Side-chain replacements in a minibinder against ribosomal protein bS6

The target is the small ribosomal subunit protein bS6 from Spirochaetaceae.

Target sequence: MRTYEAACVFKAEEEKYQASREEVLKVLKELGAESIKEHDMAVRTLAYQIEGELQAHYLVFEFKMDPASAHQIEDRVKYFDDLLRILVTRQDD

Starting binder, 69 residues: NNYPDVPDDELLQMSPEEAALRIVYGAGSADQALEKYLRVAKEMRKRSPEAARELLLAFADPLFPRFLQ

Co-folded model of the target and the binder:
């Protein structure tokens, strides 16, 4: 088990943000994430549009997960329409 | 030179947003930027987990296309 952070860029519309946030959270749980924490980084204005969006809701998930499972996160969420970007990084020593 | 390679110890003294800009635009490649980000973020997290999250967010931001797929 290692500590990871997943930086997520969601569509800013509240209903889309909440639904896609729940979808990502479900994937993390299915992959065996433990001690999940959410750090709400708020809606921010984009300098460049992503899929027609001028704003996005930024959220960082912090969790513990087996490295082999963590490598699957990006593939599991890549077709989520309301998740504009994701970056998963390992944060422990 | 607008984008010099900044030593890690100087980056740790900057705001996370400024550090992210210096890492991204000072690197010669996306791989170099990511490697330096990971190294700096690890040290920054020891002092302030909040600062390290702001640094991570800056690299996830579409303003840094070197990390977009």
């Amino acid at each position: 088990m290692r500590t990871y952070e997943a930086a997520c860029v969601f569509k800013a519309e509240e209903e889309k943000y909440q639904a896609s946030r729940e979808e990502v959270l479900k994937v993390l749980k299915e992959l065996g994430a433990e001690s999940i924490k959410e750090h709400d980084m708020a809606v921010r204005t984009l300098a460049y549009q992503i899929e027609g969006e001028l704003q996005a809701h930024y959220l960082v998930f912090e969790f513990k997960m087996d490295p082999a499972s963590a490598h699957q996160i990006e593939d599991r969420v890549k077709y989520f329409d309301d998740l504009l970007r994701i970056l998963v990084t390992r944060q422990d020593d | 030179n607008n984008y010099p390679d900044v030593p890690d110890d100087e980056l740790l003294q900057m705001s996370p947003e400024e550090a992210a800009l210096r890492i991204v635009y000072g690197a010669g490649s996306a791989d170099q930027a990511l490697e330096k980000y990971l190294r700096v973020a690890k040290e920054m997290r020891k002092r302030s987990p909040e600062a390290a999250r702001e640094l991570l967010l800056a690299f996830a931001d579409p303003l840094f296309p070197r990390f977009l797929q």

All structures and effects described here are computational predictions, assessed at the binding interface rather than measured.

The first mutant, L38M + R45Q, alters the binder's third helix, whose contacts are unknown because the starting design has no reliable placement on the target. It is predicted to rank below that design as a binder. Its own placement is also uncertain, so no contact explains the difference, and the starting design remains the template.

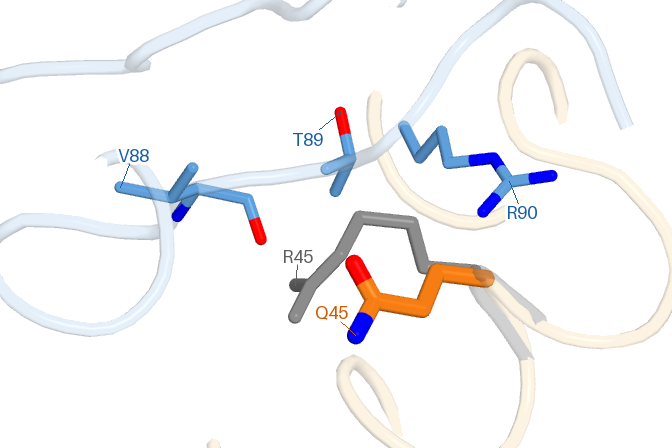
R45Q near target Val88, Thr89 and Arg90, with the old binder superposed on the new pose, the old side chain gray, the new one orange and target residues blue. Each close-up shows one of several predicted models, with close polar atoms joined by dashes; a bond that most other predictions lack is treated as absent in the text.

A60V + P65R changes two fourth-helix residues, likewise without assignable contacts. The predicted outcome is a large gain of affinity, and this mutant becomes the template. The binder now docks, with its Val60 against target Leu87 and its Arg65 against target Tyr48. Valine adds nonpolar surface and removing proline may relax the helix, but their contributions cannot be separated.

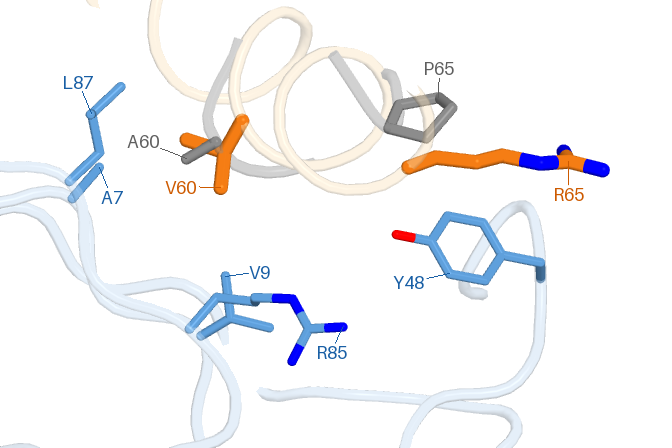
A60V + P65R with target Ala7, Val9, Tyr48, Arg85 and Leu87.

Y37H + E54I replaces binder Tyr37, which rests on target Thr89, and Glu54, which lies against target Met41 and forms a salt bridge with Arg44. Modelled binding drops sharply. His37 finds no lasting partner, and Ile54 only grazes Met41. The smaller ring and the missing charge may both contribute.

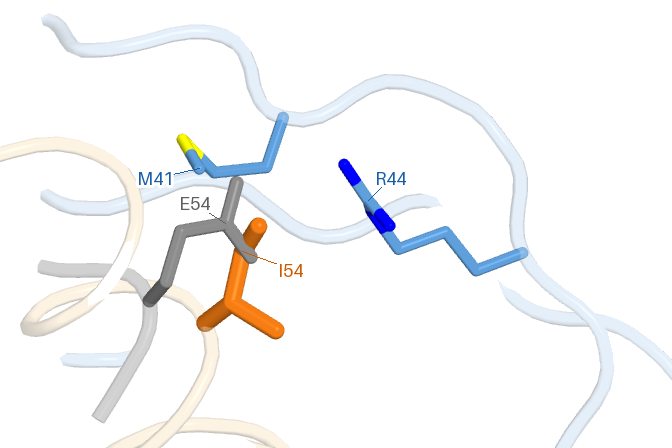
E54I with target Met41 and Arg44.

Binder Leu34 contacts target Leu87, and Arg65 contacts target Tyr48. Given L34M + R65M, the binder is predicted to bind about as well as before, so the template is unchanged. Met34 reaches both Leu87 and Thr89, and Met65 stays on Tyr48, while binder Val60 and Asp61 pick up target Arg85. Tyr48 apparently accepts a long, flexible neighbor with or without a charge.

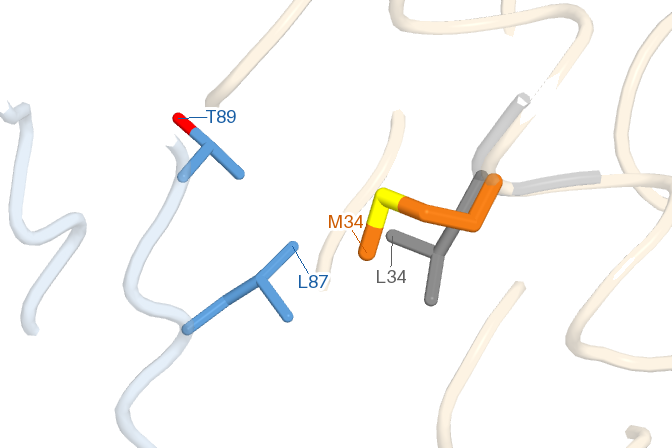
L34M with target Leu87 and Thr89.

E54G + F64M replaces binder Glu54, the partner of target Met41 and Arg44, and Phe64, which covers target Arg85 and Ile86. Carrying both, the binder is expected to attach much less firmly. Gly54 makes no persistent contact, and Met64 retains only Arg85. Losing the broad aromatic face may be costly, although the salt bridge disappears at the same time.

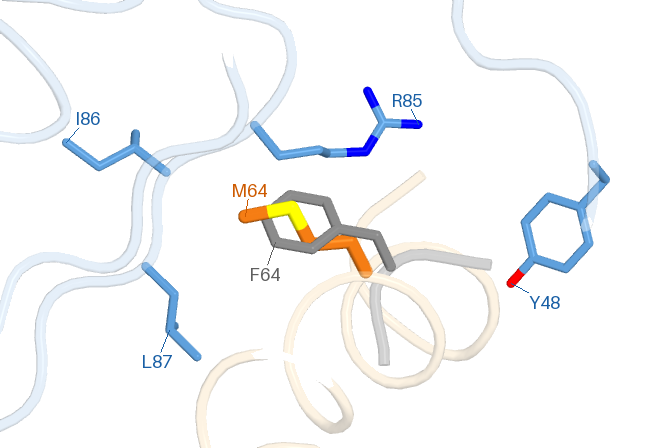
F64M with target Tyr48, Arg85, Ile86 and Leu87.

E54R + R65Y reverses the binder's charge beside target Met41 and Arg44 and changes the residue lying on target Tyr48. The mutant likely ranks far below the template. Arg54 scarcely reaches Met41, while Tyr65 keeps the Tyr48 contact. Binder Leu57 shifts from target Val60 to Arg44, and binder Lys42 and Asp61 engage target Asp93 and Tyr58, respectively. Repulsion between Arg54 and Arg44 plausibly outweighs these additions, though the tyrosine may share responsibility.

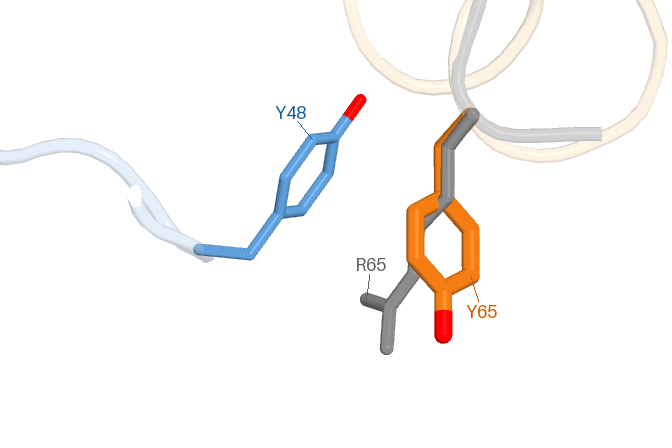
R65Y with target Tyr48.

K42I + E54V replaces binder Lys42, which only brushes target Asp93, and the Glu54 that pairs with target Arg44. A large loss of affinity is predicted. The mutant has no dependable placement, so its contacts cannot be read. Both new residues are β-branched and nonpolar, which may suit neither the helices nor the charged target residues nearby.

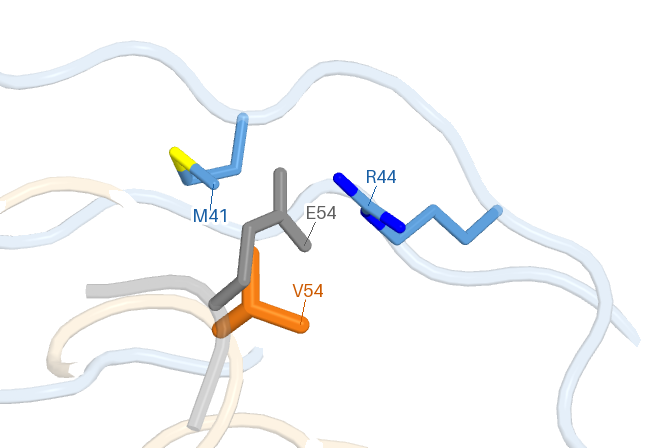
E54V with target Met41 and Arg44.

L57I + F59L alters binder Leu57, which lies on target Met41, Tyr58 and Val60, and Phe59, which lies on target Leu87. Binding rises in the model, making this the new template. Ile57 keeps Met41 and Tyr58 but exchanges target Val60 for Arg44, and Leu59 hardly meets Leu87. Elsewhere, binder Lys42 forms a salt bridge with target Asp93, Arg45 hydrogen-bonds to the backbone of target Gln91, and Arg53 settles on target Met41. These scattered gains suggest that the two replacements together let the helices seat better.

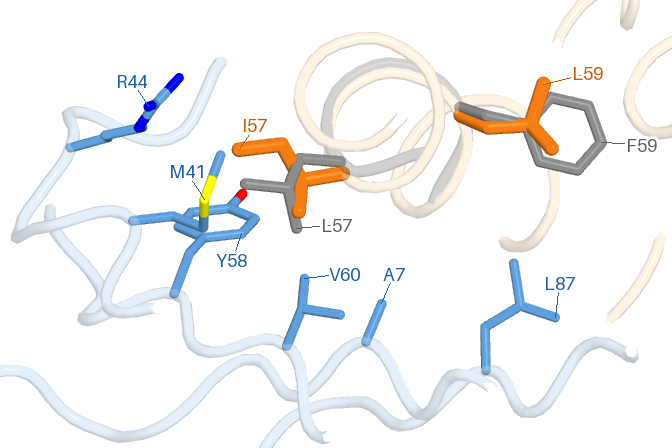
L57I + F59L with target Ala7, Met41, Arg44, Tyr58, Val60 and Leu87.

Binder Arg53 lies across target His39, Met41 and Val60, and Leu56 across target Glu5, Ala7 and Val60. If given R53E + L56K, the binder is predicted to bind much worse. Glu53 keeps Met41 but sits near the like-charged target Glu5. Lys56 forms a salt bridge with Glu5 yet leaves Ala7, and binder Tyr37 and Arg45 lose target Thr89 and Gln91. The new ion pair seemingly cannot repay the repulsion and lost packing.

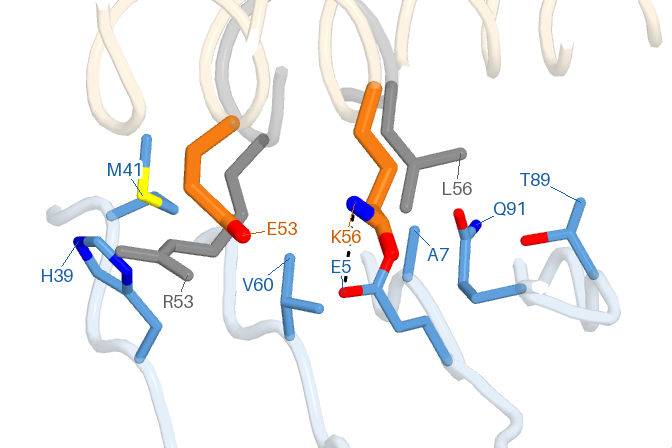
R53E + L56K with target Glu5, Ala7, His39, Met41, Val60, Thr89 and Gln91.

E54D + L56Q shortens the binder's acid at target Met41 and Arg44 and replaces its leucine on target Glu5, Ala7 and Val60. This binder is expected to attach less firmly. Asp54 keeps the salt bridge but loses Met41, while Gln56 hydrogen-bonds to Glu5 and leaves Ala7. Binder Arg53 gains polar bonds to target Glu5, His39 and Glu62, but Tyr37 and Arg45 again disengage from Thr89 and Gln91. Polar bonds appear to be poor substitutes for nonpolar packing here.

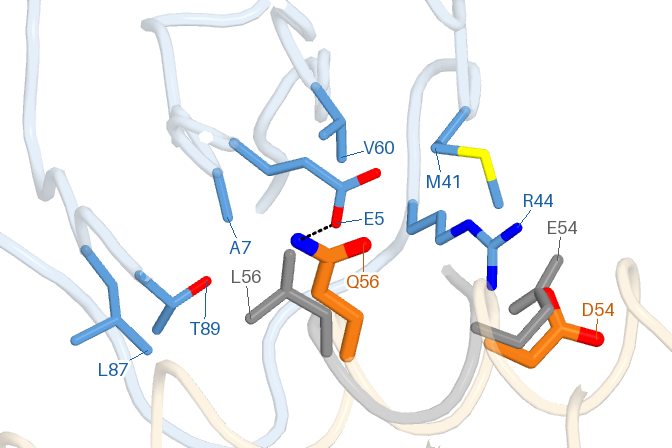
E54D + L56Q with target Glu5, Ala7, Met41, Arg44, Val60, Leu87 and Thr89.

V60A + D61N changes binder Val60, now against target Arg85 and Leu87, and Asp61, which skims target Ala47 and Tyr48. The mutant likely ranks below the template. Ala60 makes only marginal contact with Leu87, Asn61 meets target Ile50, and binder Arg45 loses its hydrogen bond to target Gln91. Alanine probably underfills the space that valine occupies.

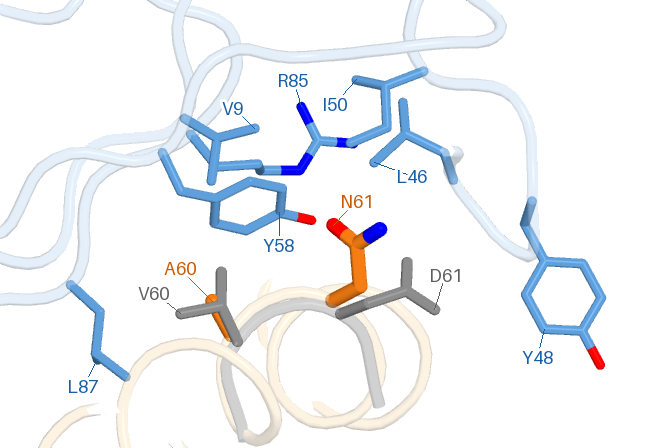
V60A + D61N with target Val9, Leu46, Tyr48, Ile50, Tyr58, Arg85 and Leu87.

R22H + L38R replaces binder Arg22, a second-helix residue with no regular target partner, and Leu38, which just reaches target Arg90. The prediction is a gain of affinity, and the mutant becomes the template. Arg38 hydrogen-bonds to target Thr89, and binder Tyr37 gains a hydrogen bond to target Glu5. A long hydrogen-bond donor seems to suit this polar patch, although His22, still without a partner, could act indirectly.

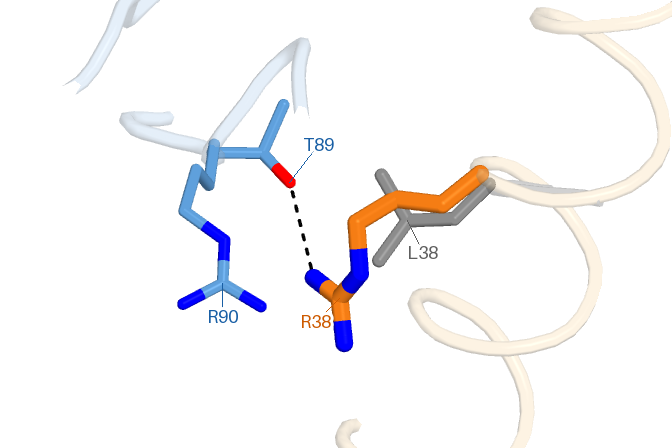
L38R with target Thr89 and Arg90.

R45H + V60W alters binder Arg45, which lies on target Gln91 and bonds to its backbone, and Val60, which contacts target Arg85 and Leu87. Computed binding falls steeply. His45 no longer holds Gln91. Trp60 retains both neighbors, but binder Phe64 loses target Ile86, and Tyr37 its bond to target Glu5. Histidine may be too short, and tryptophan bulky enough to displace surrounding contacts.

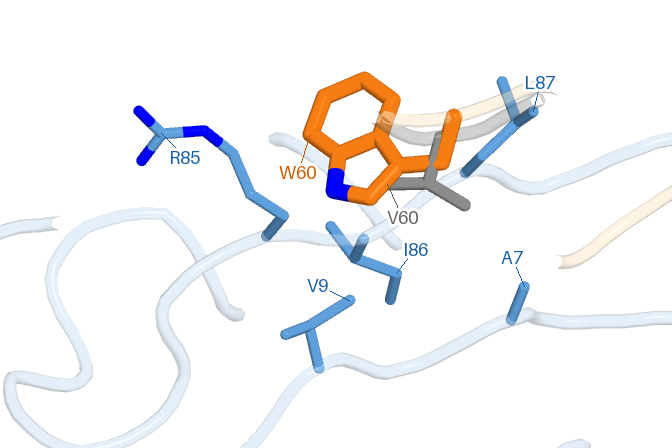
V60W with target Ala7, Val9, Arg85, Ile86 and Leu87.

Binder Tyr37 now engages target Glu5 and Thr89, while Val60 rests on target Arg85 and Leu87. Given Y37A + V60D, the binder is predicted to bind worse. Ala37 has no stable contact. Asp60 meets target Val9, hydrogen-bonds to Tyr58 and pairs with Arg85, but leaves Leu87. Binder Leu63 also loses Leu87, and Leu56 loses target Glu5 and Ala7. These packing losses seem to outweigh the gains, which include a salt bridge from binder Arg53 to Glu5.

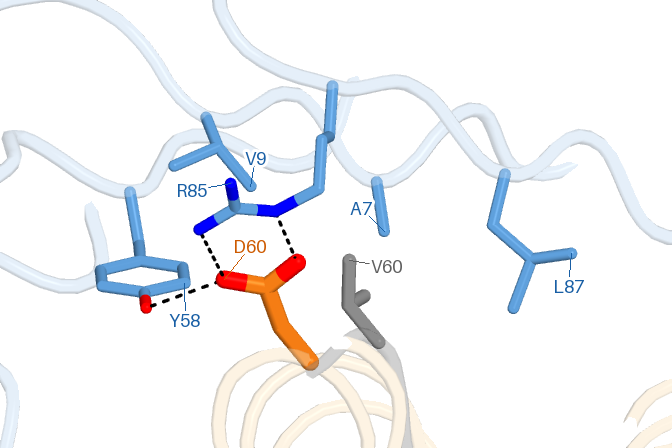
V60D with target Ala7, Val9, Tyr58, Arg85 and Leu87.

E54G + D61N removes the binder side chain on target Met41 and Arg44 and neutralizes the one near target Ala47 and Tyr48. The mutant is expected to attach about as firmly as the template, which is retained. Gly54 is barely in contact with Met41, Asn61 hydrogen-bonds to target Tyr58, and binder Tyr37 slips off target Thr89. The Arg44 salt bridge thus appears dispensable here, perhaps offset by the new bond, which cautions against attributing the earlier losses to Glu54 alone.

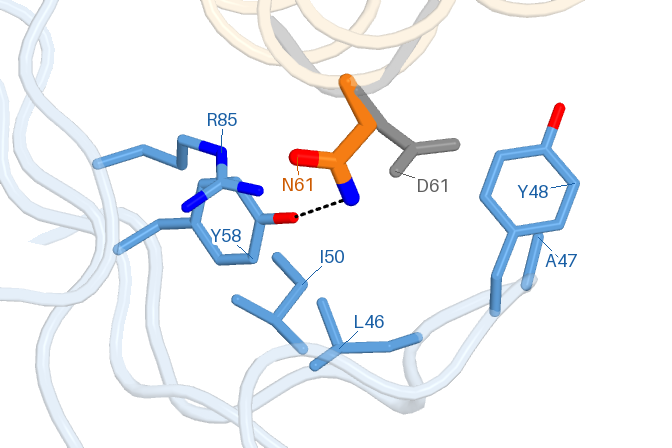
D61N with target Leu46, Ala47, Tyr48, Ile50, Tyr58 and Arg85.

K42R + R53Y replaces binder Lys42, paired with target Asp93, and Arg53, lying on target His39, Met41 and Val60. It likely ranks alongside the template and is not carried forward. Arg42 preserves the salt bridge. Tyr53 preserves the packing and hydrogen-bonds to target His39 and Glu62, while binder Arg45 loses its bond to target Gln91. Both replacements seem able to fill their predecessors' roles.

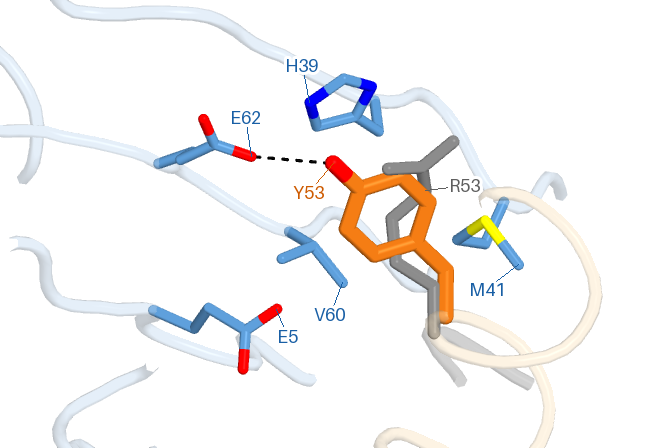
R53Y with target Glu5, His39, Met41, Val60 and Glu62.

The best design overall is therefore the template carrying A60V + P65R, L57I + F59L and R22H + L38R. It has a confidently modelled interface and is predicted to bind far better than the starting design.

Final binder: NNYPDVPDDELLQMSPEEAALHIVYGAGSADQALEKYRRVAKEMRKRSPEAARELLIALVDPLFRRFLQ

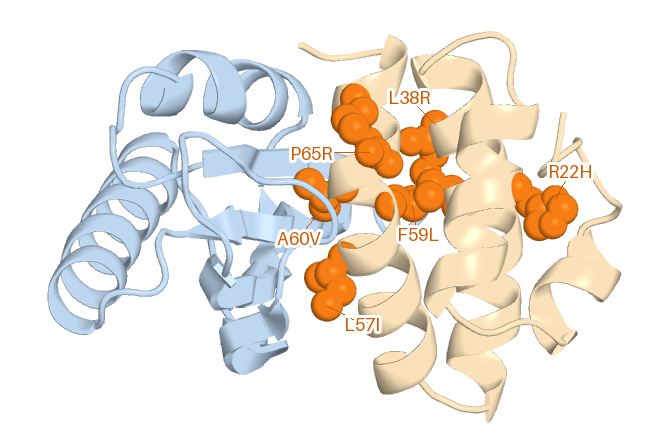
The final complex, with the target pale blue, the binder pale orange and side chains that differ from the start as orange spheres.

The predictions favor a binder that covers the target's strands with closely fitting nonpolar side chains from its fourth helix. These are Leu56 on target Ala7 and Val60, Ile57 on target Met41 and Tyr58, Val60 and Leu63 on target Leu87, and Phe64 on target Arg85 and Ile86. From the third helix, leucine or methionine at position 34 also meets Leu87.

Around this core, they favor long side chains with polar ends: binder Tyr37 and Arg38 toward target Glu5 and Thr89, Arg45 toward Gln91, and lysine or arginine at 42 toward Asp93. Binder position 53 accepts arginine or tyrosine, and 65 accepts arginine or methionine against target Tyr48. Glutamate at binder position 54 complements target Arg44 but does not seem essential.

Since every replacement is tested with a partner, the cautions remain inferences. The predictions disfavor like charges facing target Glu5 or Arg44, polar residues at binder position 56, and shorter side chains at 37 or 45. They also disfavor shrinking, greatly enlarging or charging the binder's Val60.